# Side-chain swaps in a minibinder for a zinc ribbon protein

The target is a zinc ribbon domain-containing protein from Paracoccaceae.

Target sequence: MTDREHLYICEECGQRIYPGDKFQPAGECAFCPEHAATLADILDFWERDIADETDMACWSEWFGNIEDARAHVENLCARIANAGAEFKPLEEA

Starting binder: MSPKERRRVKRIVRRLVKMLRRIFGGILSPPDLSVVIRHELRERGYNVSHRDVKHILMEVLAE

Folding the sequences together gives this model.
């Protein structure tokens, strides 16, 4: 079995990424398509944070009330919808 | 938190900011970065307050 020369390794699972493969570049790291981060992940983090009414929630440090935090997340949703082409898609290695 | 732990956390925050900026560009504002970073620090065993995360993040963004 001949091992082809790979260009990157997925930071999450170690999957080898070869020329022509789809992948997500992430600074000094790379991710395979299965482990690529999405903007939906960010919204999920926010939804969980807003649901947390303890002082351990991030929204309370940035916003004076939960309504402002919810407005921020709605604005983010709108930016994601409007920026469809700006969402960083997978790239070809 | 101890100065040693703070330096370690700040190094992680720098790496996460670079990673997130490469993936998402300018879509994420500082609050968005903060919520992701807090989650990642907790996954790595750091129980850092959001105030500390905010302060460290703002230091990193000012570099």
């Amino acid at each position: 079995m001949t091992d082809r020369e790979h260009l990157y390794i997925c930071e999450e699972c170690g999957q080898r990424i070869y020329p022509g493969d789809k992948f997500q570049p992430a600074g000094e790291c790379a991710f395979c398509p299965e482990h690529a981060a999405t903007l939906a992940d960010i919204l999920d983090f926010w939804e969980r944070d807003i649901a947390d009414e303890t002082d351990m929630a991030c929204w309370s440090e940035w916003f004076g009330n939960i309504e402002d935090a919810r407005a921020h997340v709605e604005n983010l949703c709108a930016r994601i919808a409007n920026a469809g082409a700006e969402f960083k898609p997978l790239e070809e290695a | 938190m101890s100065p040693k732990e703070r330096r370690r956390v700040k190094r992680i925050v720098r790496r996460l900011v670079k990673m997130l900026r490469r993936i998402f560009g300018g879509i994420l504002s500082p609050p968005d970065l903060s919520v992701v970073i807090r989650h990642e620090l907790r996954e790595r065993g750091y129980n850092v307050s959001h105030r500390d995360v905010k302060h460290i993040l703002m230091e990193v963004l000012a570099e």

Every structure here is predicted, and every verdict on binding is computed from those models rather than measured.

## 1. R15L and F24L

Together, R15L and F24L are predicted to fall far short of the starting design. In binder helix 1, Arg15 forms a salt bridge with target Glu11, while Phe24 rests against target Ala37, Thr38, Leu39 and Ile42. With both swapped, the binder cannot be placed reliably, and either swap could be responsible.

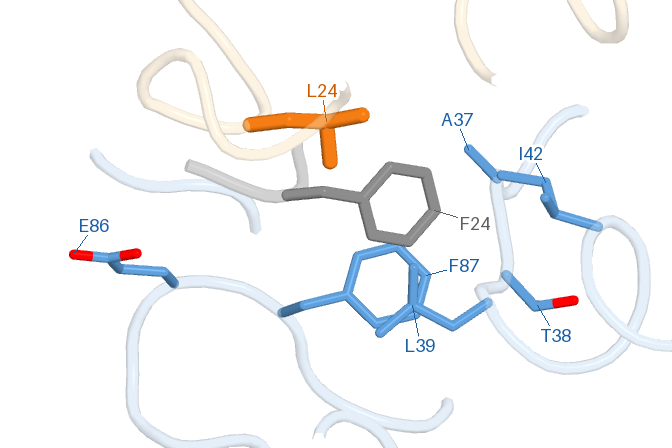
F24L near target Ala37, Thr38, Leu39 and Ile42, with the old side chain gray, the new one orange and target residues blue. These views use one predicted model apiece and draw its polar contacts as dashes; a bond that most other predictions lack is treated as absent in the text.

## 2. P30V

Introducing P30V is expected to lower binding. Valine still meets target Trp62, as proline does, but in binder helix 3, His50 loses its hydrogen bond to the target's Asp55 backbone and Lys54 no longer leans on target Glu61. A beta-branched residue may sit poorly here at the start of helix 2.

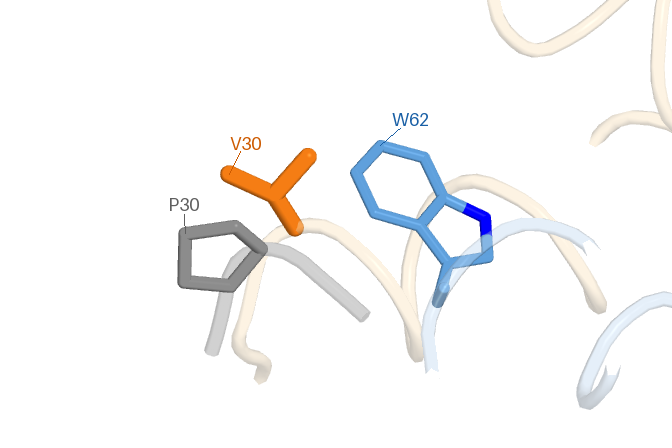
P30V beside target Trp62.

## 3. R15T and F24Y

Computationally, the candidate carrying R15T and F24Y binds comparably to the current lead, still the starting design. Thr15 gives up the salt bridge to target Glu11. Tyr24 keeps only target Leu39 among its packing partners but hydrogen-bonds to the target's Ala37 backbone. The salt bridge looks dispensable, and another aromatic ring seems acceptable at 24.

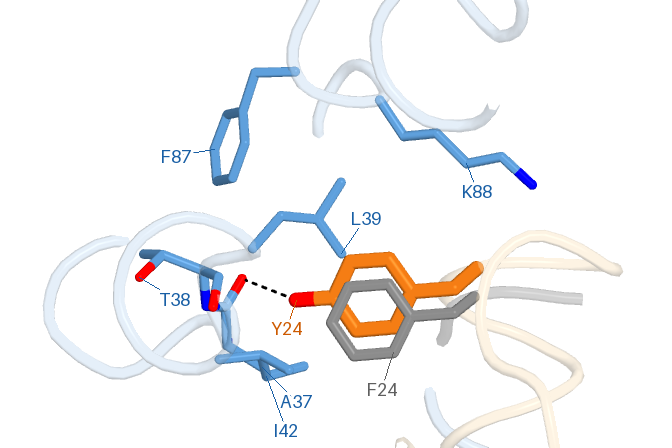
F24Y among target Ala37, Thr38, Leu39 and Ile42.

## 4. P31A

With P31A in place, predicted binding is much weaker than for the current lead. Alanine touches the same target residues as proline, Trp46, Trp62 and Phe63, so the contacts don't explain the drop. Proline's ring may fill this aromatic pocket more snugly or stiffen the start of binder helix 2.

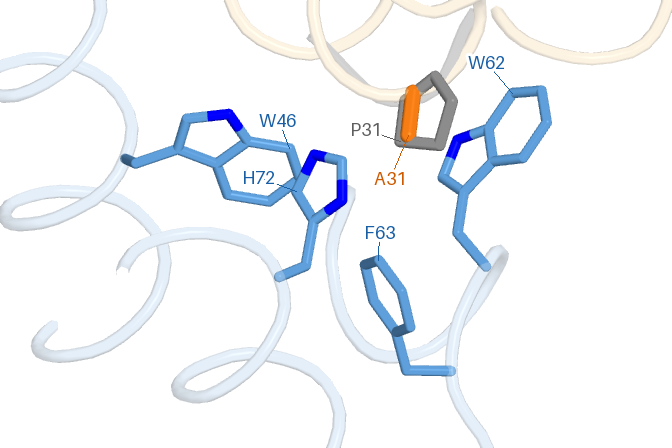
P31A among target Trp46, Trp62, Phe63 and His72.

## 5. R15H and V35I

The pair R15H and V35I is likely beneficial for binding, and this candidate becomes the current lead. His15 trades the salt bridge with target Glu11 for contact with target Gly27. In binder helix 2, Ile35 keeps valine's target neighbors, Phe45, Trp46, Asp49 and Cys58. Its extra carbon may fill this largely nonpolar site better, though neither swap is tested alone.

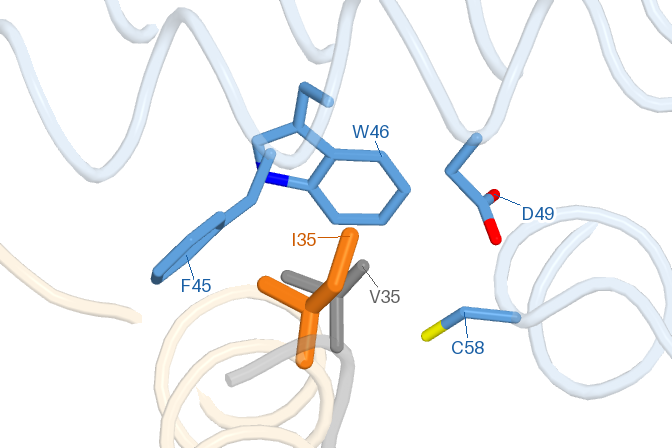
V35I against target Phe45, Trp46, Asp49 and Cys58.

## 6. D32G

If D32G is made, the binder is predicted to bind far worse. In the current lead, Asp32 of helix 2 hydrogen-bonds to target Trp46 and His72, touches Leu76 and forms a salt bridge with Arg79. Glycine offers no side chain for this network and may loosen the helix too. The model finds no convincing binding arrangement.

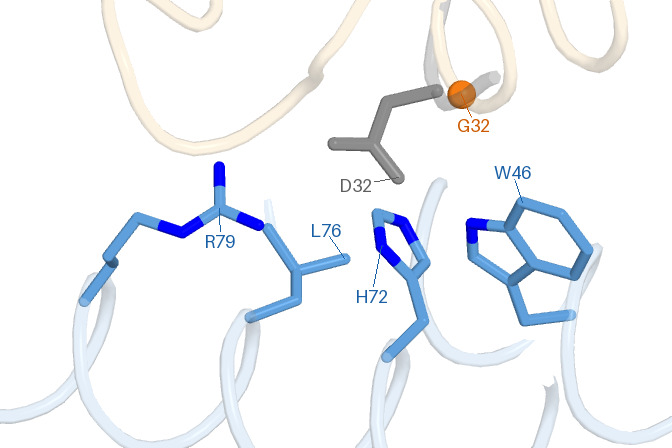
D32G, overlaid on the earlier design's pose, with target Trp46, His72, Leu76 and Arg79.

## 7. F24W and P30E

Combined, F24W and P30E match the current lead in the predictions. Binder Trp24 holds on to target Phe87 and Pro89 but leaves Ala37, Thr38, Leu39 and Ile42, while binder Glu30 still lies against target Trp62. Proline is apparently not essential at 30, perhaps because glutamate also suits a helix's first turn.

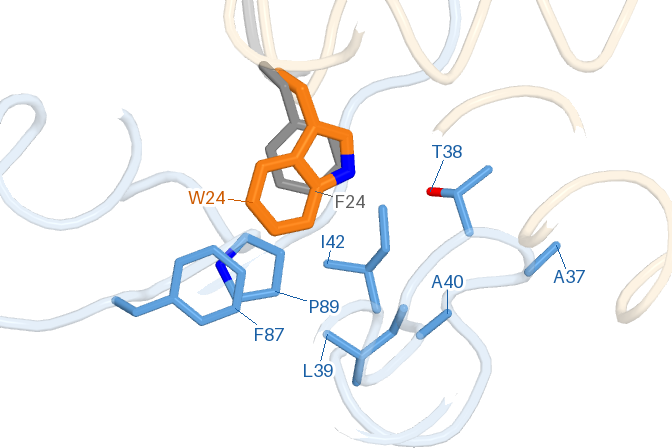
F24W near target Leu39, Ile42, Phe87 and Pro89.

## 8. I27Q and P31T

Introducing I27Q and P31T is expected to cut binding sharply, and no dependable pose emerges. In the current lead, loop residue Ile27 touches target Leu39 and hydrogen-bonds through its backbone to target Arg79, while Pro31 occupies the aromatic pocket. Both swaps put polar groups at nonpolar contacts. Given P31A, losing proline might be enough, but the effects aren't separated.

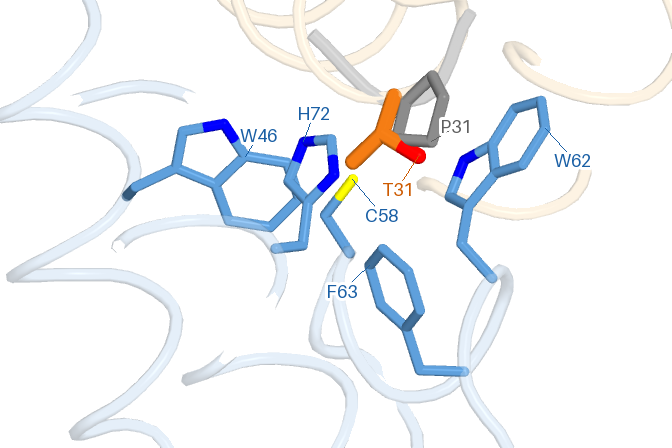
P31T, overlaid on the earlier design's pose, among target Trp46, Trp62, Phe63 and His72.

## 9. F24Q

Computationally, the binder carrying F24Q compares very unfavorably with the current lead. Gln24 keeps no consistent hold on the target patch that phenylalanine covers, and the pose moves. Binder Asp32 also loses its salt bridge to target Arg79. This lone swap suggests that a ring at 24 helps seat the whole binder.

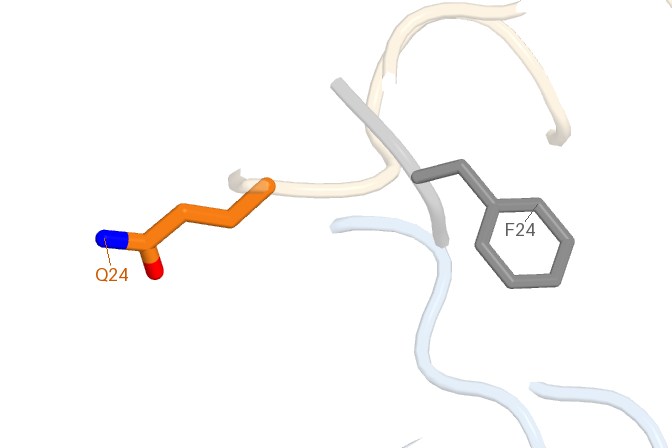
F24Q, with the old binder overlaid on the new pose and no target residue near enough to draw.

## 10. M19A and E40R

With M19A and E40R in place, predicted binding is stronger, so both are carried forward. In binder helix 1, Ala19 meets target Cys29 and Phe31, where methionine touched Ala26.

In helix 2, Glu40 has no lasting partner, whereas Arg40 forms a salt bridge with target Glu12 and a hydrogen bond to the target's His35 backbone. Binder Arg44 now also pairs with Glu12. Charge matching on this acidic loop is a plausible explanation, though the swaps can't be credited separately.

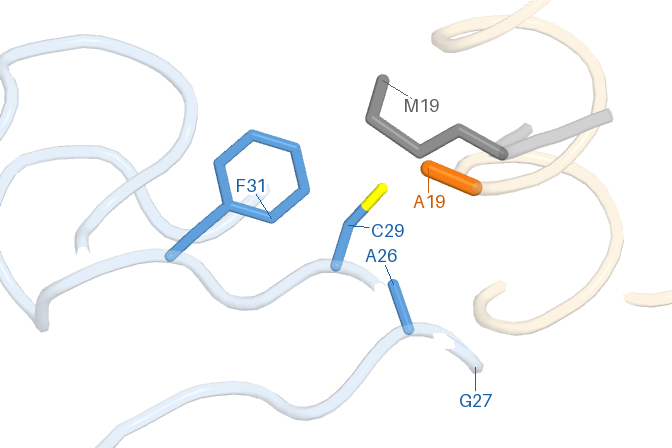
M19A near target Ala26, Gly27, Cys29 and Phe31.

## 11. A19P and R44K

The pair A19P and R44K is likely detrimental to binding relative to the current lead. Pro19 loses contact with target Cys29 and Phe31 and may distort binder helix 1. Lys44 only grazes target Cys29, giving up arginine's salt bridge to Glu12 and hydrogen bond to the Glu11 backbone. Keeping the positive charge doesn't preserve those contacts here.

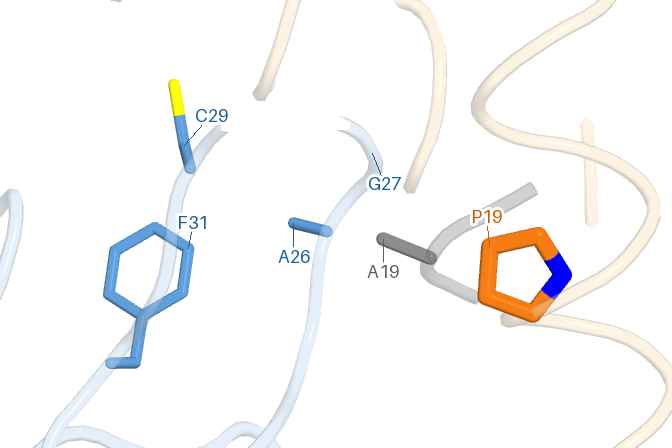
A19P near target Ala26, Cys29 and Phe31.

## 12. P30W and R40N

If P30W and R40N are made, the binder is expected to bind much worse. Binder Trp30 still contacts target Trp62. The short, neutral Asn40 merely brushes target Glu12 and Phe31, losing arginine's salt bridge and hydrogen bond. That loss is a reasonable suspect, but the bulk at 30 could also contribute.

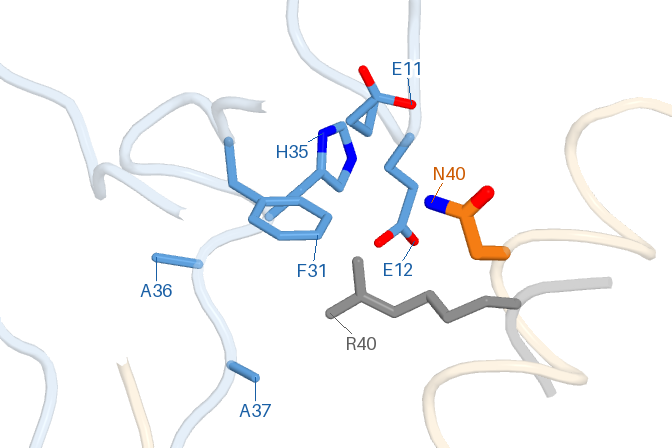
R40N near target Glu12, Phe31 and His35.

## 13. E43L

E43L is predicted to outperform the current lead and takes its place. Glu43, in binder helix 2, puts a negative charge close to target Glu12. Leucine makes only glancing contact there, so the gain probably comes from removing repulsion rather than adding packing.

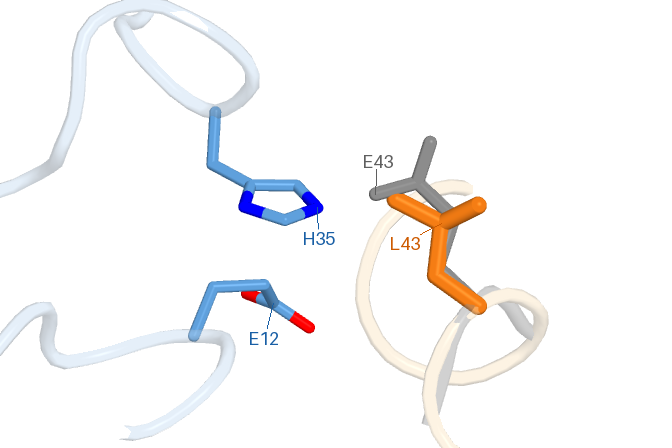
E43L near target Glu12 and His35.

## 14. R22Q and M58K

Introducing R22Q and M58K is expected to leave binding intact, and the current lead stays. Binder Gln22 still lies against target Ala26 and Gly27. In helix 3, Lys58 meets target Trp62, presumably through its hydrocarbon stem, and Lys54 gains a salt bridge to target Glu61. Both swapped positions seem to accept other long side chains.

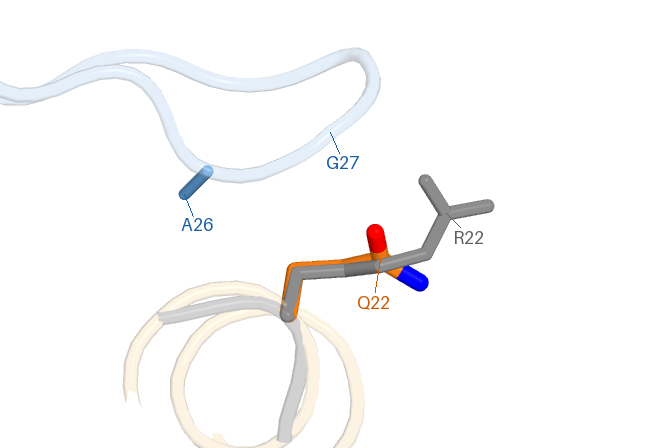
R22Q beside target Ala26 and Gly27.

## 15. I27A and H50K

Computationally, the candidate with I27A and H50K binds less well than the current lead. Binder Ala27 keeps the backbone hydrogen bond to target Arg79 but loses contact with Ala83. Binder Lys50 adds hydrogen bonds to target Ser60 and the Asp55 and Ala57 backbones, while Ile35 loses target Cys58. The new polar contacts may not repay the lost packing.

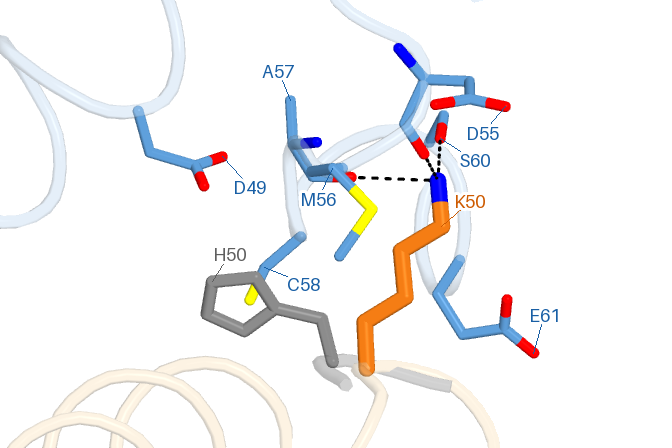
H50K near target Asp55, Ala57, Cys58, Ser60 and Glu61.

## 16. A19L and R51K

With A19L and R51K in place, modelled binding is about the same, so neither is kept. Binder Leu19 reaches beyond target Phe31 to Glu11, Ala26 and Cys29. Binder Lys51 still touches target Glu61 but loses the salt bridge. The effects may cancel or both be small. Either way, position 19 has room for more than alanine.

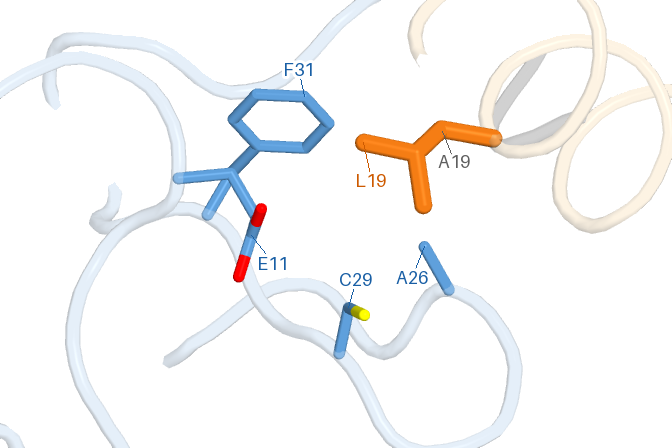
A19L among target Glu11, Ala26, Cys29 and Phe31.

## 17. F24W and R40Y

The pair F24W and R40Y is likely very detrimental to binding. Binder Trp24 keeps phenylalanine's partners and adds target Phe87 and Pro89. Tyr40 abandons target Glu12 and His35 for Gln24, Ala26 and Phe31, and binder Ala19 and Arg22 lose packing. Since Trp24 is tolerated in candidate 7, the swap at 40 is the likelier cause, although the backgrounds differ.

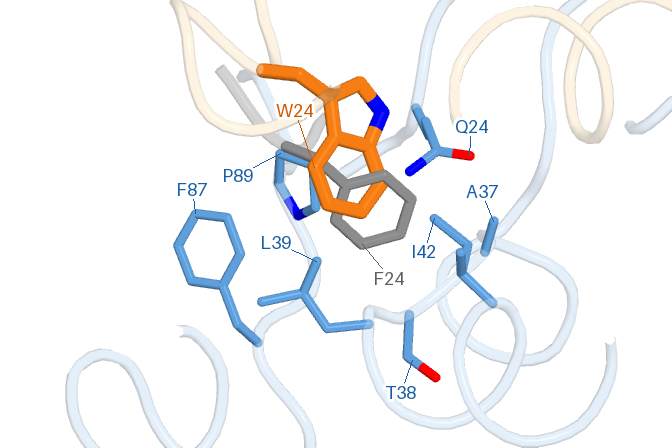
F24W among target Ala37, Leu39, Ile42, Phe87 and Pro89.

## 18. L57V

If L57V is made, the binder is predicted to bind about equally well, and the current lead stands. The shorter valine in binder helix 3 no longer reliably reaches target Trp62, suggesting that this contact contributes little.

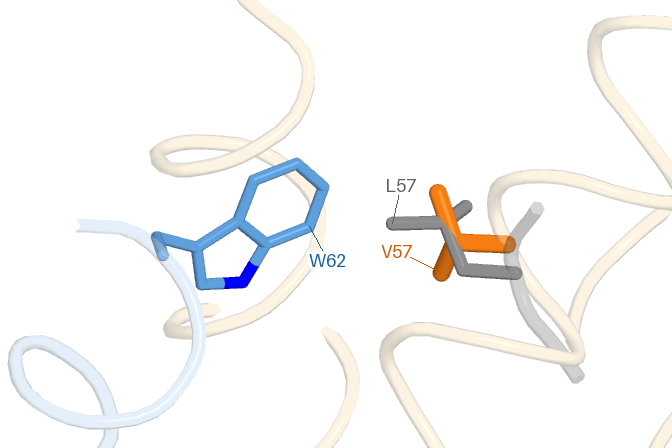
L57V near target Trp62.

## The resulting design

The best design overall is candidate 13, carrying R15H, M19A, V35I, E40R and E43L. Its interface is modelled confidently, and its predicted binding is far better than the starting design's.

Final binder: MSPKERRRVKRIVRHLVKALRRIFGGILSPPDLSIVIRHRLRLRGYNVSHRDVKHILMEVLAE

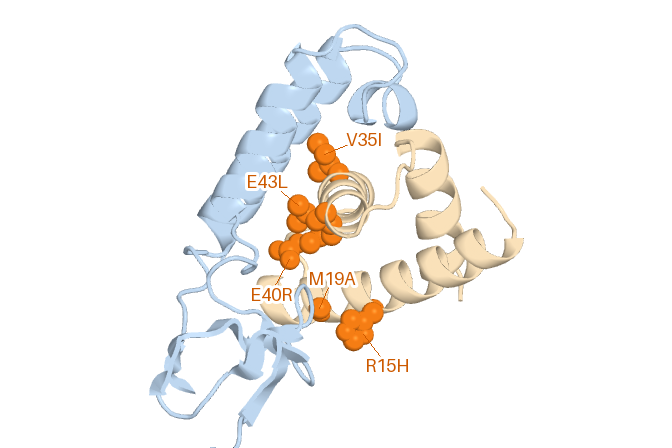
The final complex, with the target pale blue, the binder pale orange and side chains that differ from the start as orange spheres.

## What this target wants

The predictions favor an aromatic ring at binder position 24, with phenylalanine covering target Leu39 and Ile42. They favor binder Pro31 in the pocket of target Trp46, Trp62 and Phe63, and binder Asp32 bonding to target Trp46, His72 and Arg79. Isoleucines at binder positions 27 and 35 supply nonpolar packing, though that evidence comes from paired swaps.

Facing target Glu12, the models prefer arginines at binder positions 40 and 44 and an uncharged residue such as leucine at 43. Binder positions 15, 22, 51, 57 and 58 look more forgiving.

The predictions argue against glutamine at 24, valine at 30, alanine at 31, glycine at 32 and an acid at 43. With less certainty, they also discourage proline at 19 and replacing Arg40.